Side-chain replacements in a nanobody against a Hymenobacter DUF2314 protein

The target was a DUF2314 domain-containing protein from Hymenobacter, possibly a single domain of it.

Target sequence: MYSIESNDPEMTLAIKRGKASFSQFLSAMQQQDSANSNFAVKVHYDDGEQVEHIWLSNLTVENSQLYGVVDNVPEFTKQVKEGQKVKVDTSLVTDWNYTRGKKLIGGYTIKLLRERMTPAERTEFDESTGWEIE

Starting nanobody, numbered sequentially rather than by an antibody scheme: QVQLQESGGGLVQAGGSLRLSCAASGNTSRIYEMGWYRQAPGKEREFVAGILLTSTRYADSVKGRFTISRDNAKNTVYLQMNSLKPEDTAVYYCAALNVFTGNEYWGQGTQVTVSS

All structures and binding effects described here were computational predictions, not measurements.

The first variant combined V99M, T101F and N103T in the binder's CDR3. Val99 had packed against target Met117 and Phe125, while Thr101 and Asn103 had lain against target His53 and formed hydrogen bonds with Lys42 and His53, respectively. Compared with the starting design, the replacements produced much looser predicted binding. No reliable pose emerged, and the loss could not be assigned to any one change.

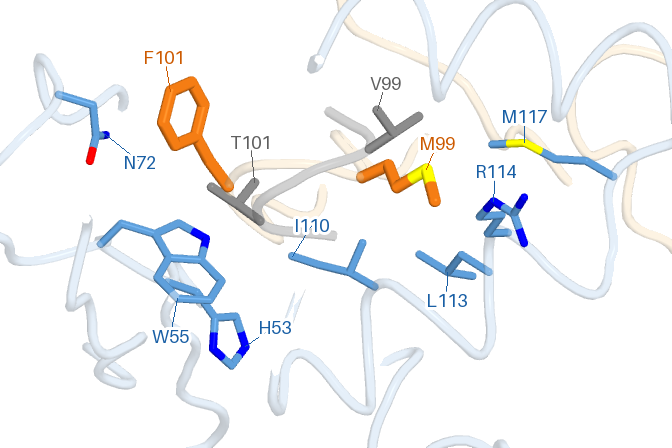
V99M and T101F near target His53, Trp55 and Met117, with old side chains gray, new ones orange and target residues blue. Each close-up shows one of several predicted models, with close polar atoms joined by dashes; some don't hold up in repeat predictions, and the text doesn't count them.

S55Y replaced a CDR2 serine that had touched target Glu121 and hydrogen-bonded to Glu124. With this change, predicted binding went down. The binder shifted, and Tyr55 rested on target Arg116 and Thr118, with a backbone hydrogen bond to Glu121. The bulky ring probably could not reproduce the short polar contacts of serine.

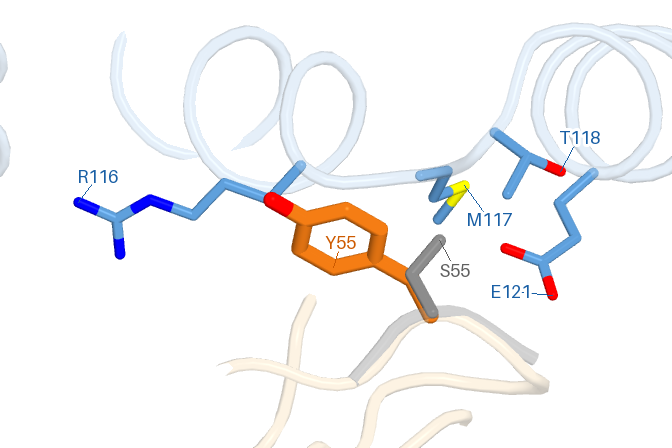
S55Y near target Arg116, Thr118 and Glu121, with the old binder laid onto the new pose.

L97Y enlarged a CDR3 residue that had only grazed target Ile4. The resulting binder was predicted to grip the target far worse. Tyr97 reached target Leu113, but binder Val2, Asn27 and Ser55 all lost contacts, suggesting that the ring was accommodated at the expense of the wider fit.

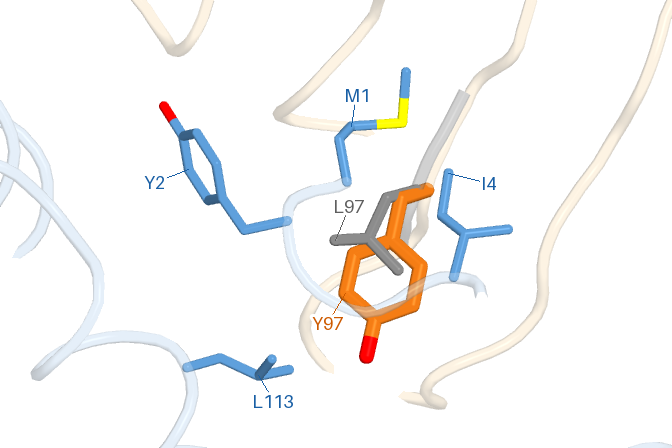
L97Y near target Ile4 and Leu113.

T101L altered the CDR3 threonine that had packed on target His53 and bonded through its backbone to Lys42. Relative to the working design, still the starting sequence, it greatly weakened the predicted association. No dependable pose was found. As with the earlier Phe101 variant, a larger hydrophobic side chain may have crowded the loop's close approach to the target strands.

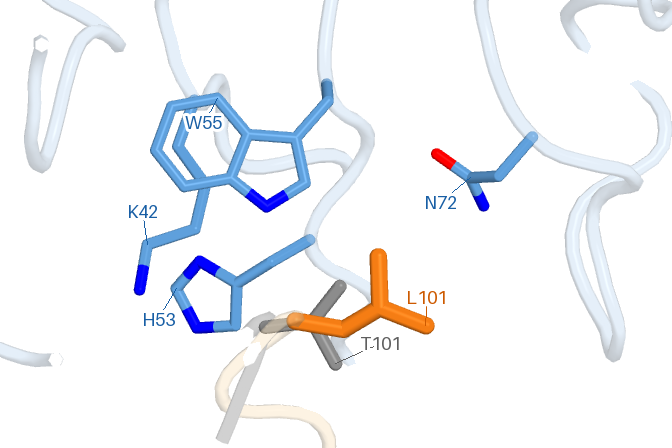
T101L near target Lys42, His53 and Trp55.

R30S removed a CDR1 arginine that had formed a salt bridge with target Asp71. It produced tighter predicted binding and was carried forward. Ser30 made no lasting contact, but the binder shifted. Its Val2 and Asn27 left target Glu75 and Val73, while Tyr32 met target Met117 and framework Tyr37 and Arg45 settled on target Ile4 and Tyr2. The salt bridge may have tethered the binder in a less favorable orientation.

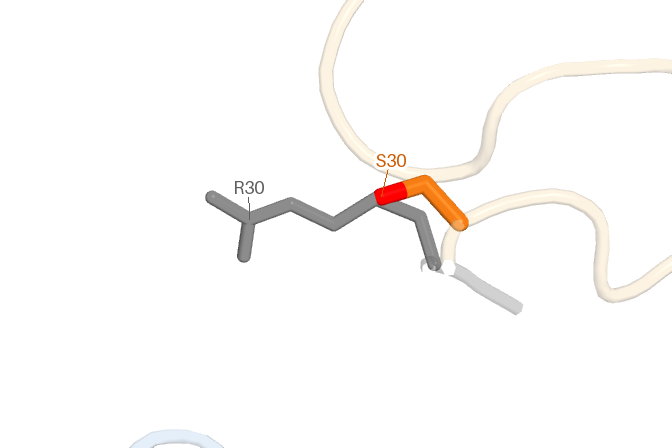
R30S, with the old binder laid onto the new pose and no target residue close enough to draw.

The next variant combined Y32F in CDR1 with N98I and G102T in CDR3. Tyr32 had packed on target Met117 and Phe125, Asn98 had brushed Leu113, and Gly102 had scarcely reached Lys42 and His53. Predicted binding went up, and all three replacements entered the working design. Phe32 had no steady contact and Ile98 remained marginal, whereas Thr102 packed on target Met11 and hydrogen-bonded to Lys42. Elsewhere, binder Ile31 gained target Phe125, and Ser55 engaged Arg116 and Met117. Threonine plausibly filled space left by glycine, although this variant alone could not apportion the credit.

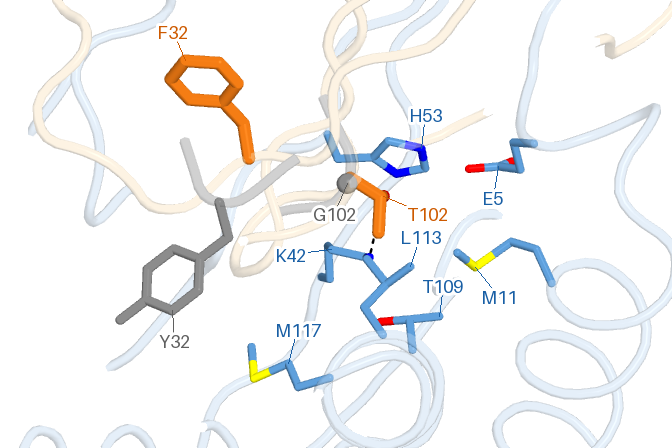
G102T and Y32F, with target Met11, Lys42, Leu113 and Met117.

F32Y restored the hydroxyl to a CDR1 ring that now had no consistent target contact. The binder was predicted to grip the target about the same, and Phe32 was retained. Tyr32 also stayed clear of the target, which probably explained why the hydroxyl mattered little.

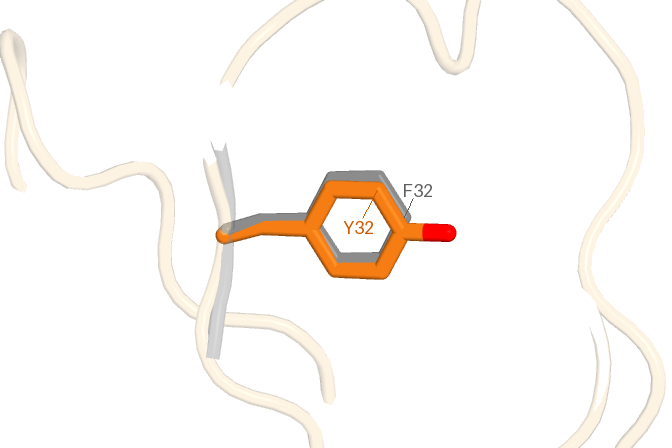
F32Y, with no target residue close enough to draw.

R57S in CDR2 was combined with E104P and Y105L in CDR3. Arg57 had lain against the like-charged target Arg116. Glu104 had packed on target Ser3 and Ile4 and bonded to the backbone of Ile4 and Glu5, while Tyr105 had packed on Glu75 and Phe76 and bonded to Glu75. Together, the replacements greatly weakened the predicted association, leaving no credible pose. Proline and leucine lack the polar groups of the residues they replaced, but the individual effects were not separable.

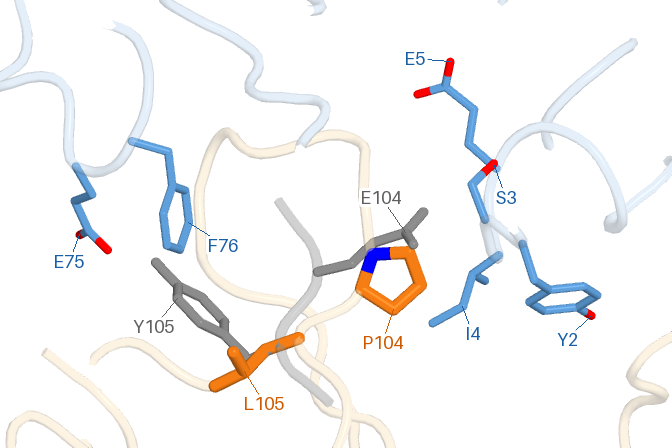
E104P and Y105L near target Ile4, Glu5, Glu75 and Phe76, with the variant laid onto the earlier design's pose.

R57Y changed only the CDR2 arginine that had rested against target Arg116. It produced much looser predicted binding, with no reliable pose. Separating two positive charges might have been expected to help, and the contacts did not explain the loss.

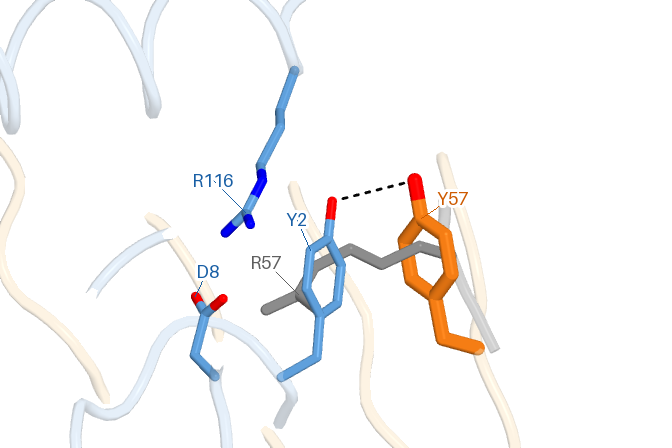
R57Y, with target Tyr2, Asp8 and Arg116.

S55D replaced the CDR2 serine, which by now hydrogen-bonded to the backbone of target Arg116 and touched Met117. Predicted binding went down. Asp55 packed on both residues but lost the hydrogen bond, which a carboxylate cannot donate. Taken with S55Y, this suggested a preference for a small hydroxyl-bearing side chain.

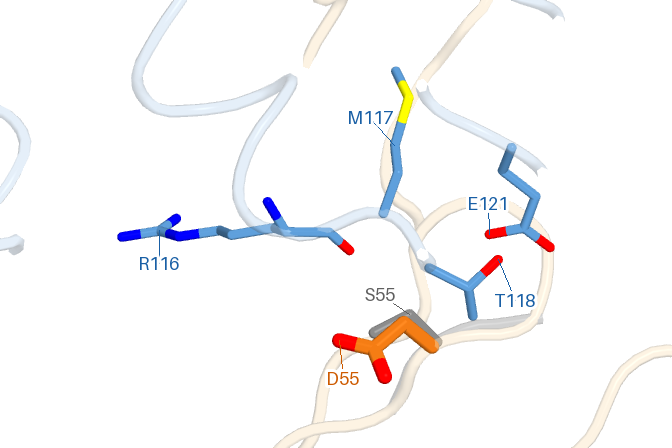
S55D near target Arg116, Met117 and Glu121.

L53K placed a charge at a CDR2 position where leucine had packed on target Met117 and Glu121. This binder was predicted to grip the target far worse. Lys53 formed a salt bridge with target Glu124 but left Met117, and neighboring binder Thr54 and Ser55 lost hydrogen bonds. The ion pair apparently did not repay the lost nonpolar packing and the disturbance of the loop.

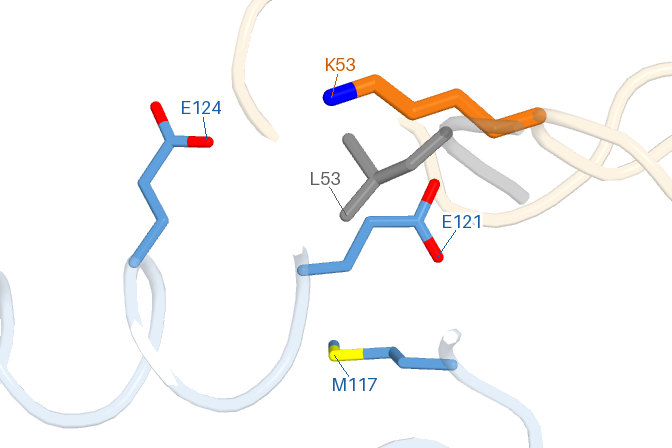
L53K near target Met117, Glu121 and Glu124.

T102E replaced the CDR3 threonine that had packed on target Met11 and hydrogen-bonded to Lys42. It greatly weakened the predicted association, and no trustworthy pose was obtained. Although glutamate could in principle pair with Lys42, it was probably too long and too charged for a site bordered by target Met11 and Glu5.

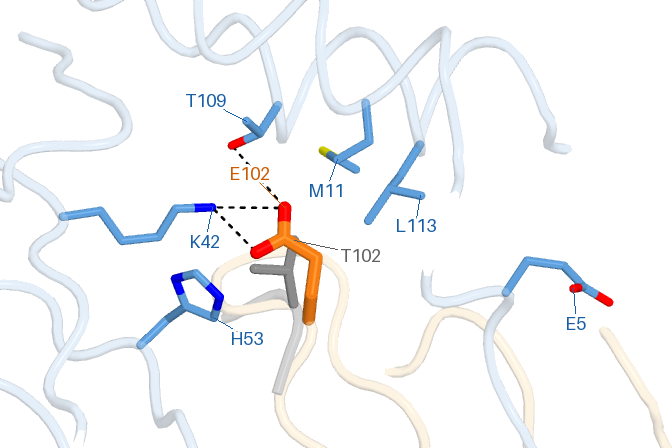
T102E near target Glu5, Met11 and Lys42.

T102I kept the branched shape of that threonine but removed the hydroxyl available to target Lys42. It produced much looser predicted binding. Ile102 packed on target Glu5, Met11 and His53 without bonding to Lys42, and several CDR2 contacts were lost. The backbone of binder Phe100 gained a bond to Lys42, but neither this nor the extra packing seemed to substitute for the hydroxyl.

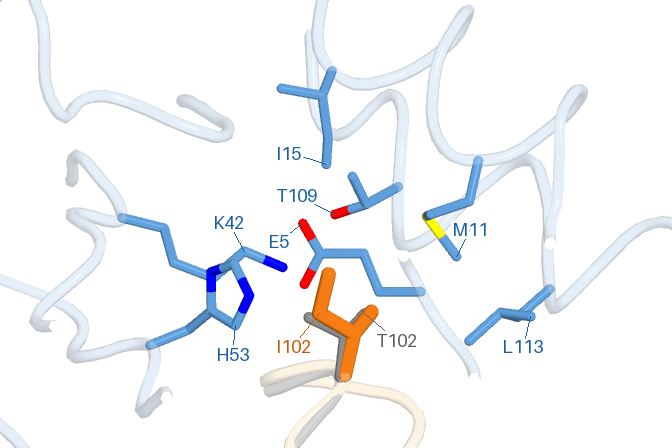
T102I near target Glu5, Met11, Lys42 and His53.

I98N returned the original asparagine to a CDR3 position where isoleucine had only skimmed target Leu113. Predicted binding went up, and the replacement was kept. Asn98 was equally peripheral, and the only new contact was a hydrogen bond from binder Gln1 to the backbone of target Glu75, so the local contacts offered little explanation. With Y32F also appearing neutral, G102T was the likeliest source of the earlier three-replacement gain.

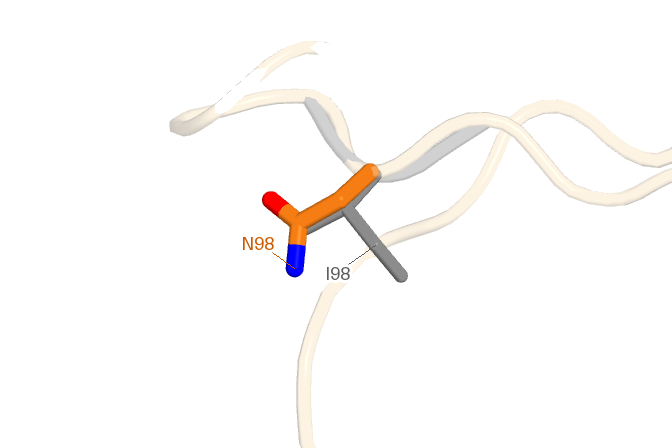
I98N, with no target residue close enough to draw.

T102S removed the methyl group from the CDR3 threonine lying between target Met11 and Lys42. The binder was predicted to grip the target far worse. Ser102 kept the hydrogen bond to Lys42 but no longer packed on Met11, and binder Glu33 lost a salt bridge with target Arg116. Together with the glutamate and isoleucine variants, this implied that the site needed both a hydroxyl and a compact nonpolar branch.

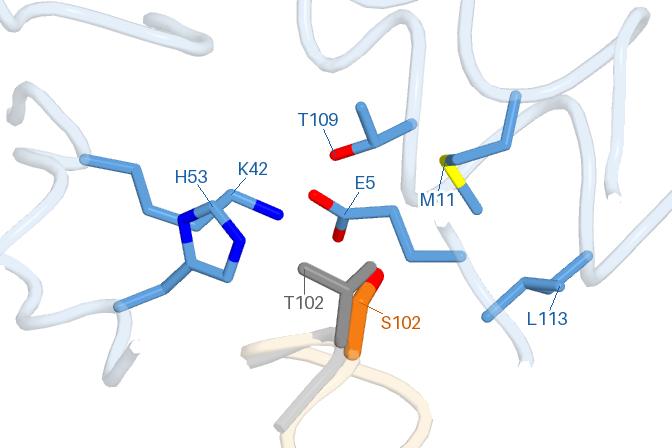
T102S near target Met11 and Lys42.

L52F, L53R and R57Q were introduced together in CDR2. Leu52 had packed on target Arg116 and Met117, Leu53 on Met117 and Glu121, and Arg57 on Arg116. The combination greatly weakened the predicted association. Phe52 retained only Met117, Gln57 made no stable contact, and the salt bridge from binder Glu33 to target Arg116 disappeared. Arg53, like Lys53 before it, paired with target Glu124 and left Met117. Disengagement from Arg116 may have contributed, but no single replacement could be blamed.

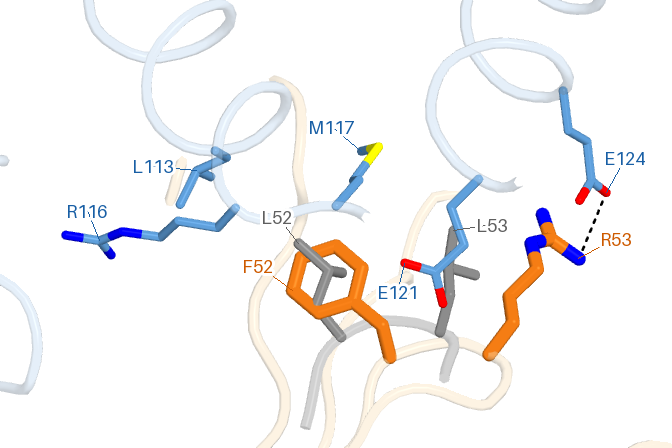
L52F and L53R near target Arg116, Met117, Glu121 and Glu124.

The best design overall was the one obtained with I98N, which differed from the start by R30S, Y32F and G102T. It was predicted to bind far better than the starting nanobody, and its interface was modelled with confidence.

Final sequence: QVQLQESGGGLVQAGGSLRLSCAASGNTSSIFEMGWYRQAPGKEREFVAGILLTSTRYADSVKGRFTISRDNAKNTVYLQMNSLKPEDTAVYYCAALNVFTTNEYWGQGTQVTVSS

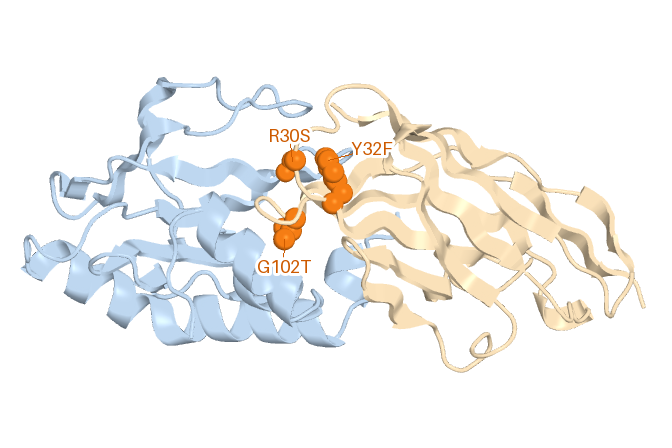
The final complex, with the target pale blue, the binder pale orange and side chains that differ from the start as orange spheres.

The predictions favored an interface led by the binder's CDR3. Hydrophobic Leu97, Val99 and Phe100 covered target Ile4, Leu113, Phe125 and Trp131, while Phe100, Thr101 and Asn103 hydrogen-bonded to the target strands at Trp55, Lys42 and His53. Position 102 showed the best-defined preference, for a threonine serving both target Met11 and Lys42. Binder Glu104 bonded to the target's N-terminal backbone and Tyr105 engaged Glu75 and Phe76, although neither was replaced alone. Framework Tyr37, Arg45 and Trp106 added packing around target Tyr2 and Ile4.

Around target Arg116, Met117 and Glu121, the predictions favored binder leucines at 52 and 53, a small hydrogen-bond donor at 55 and retention of Arg57, with Glu33 supplying a salt bridge. Serine was preferred to arginine at 30 and asparagine to isoleucine at 98, while either phenylalanine or tyrosine served at 32. The predictions disfavored added bulk at 55, 97 and 101, charge at 102, and the exchange of nonpolar packing at 53 for a salt bridge to target Glu124.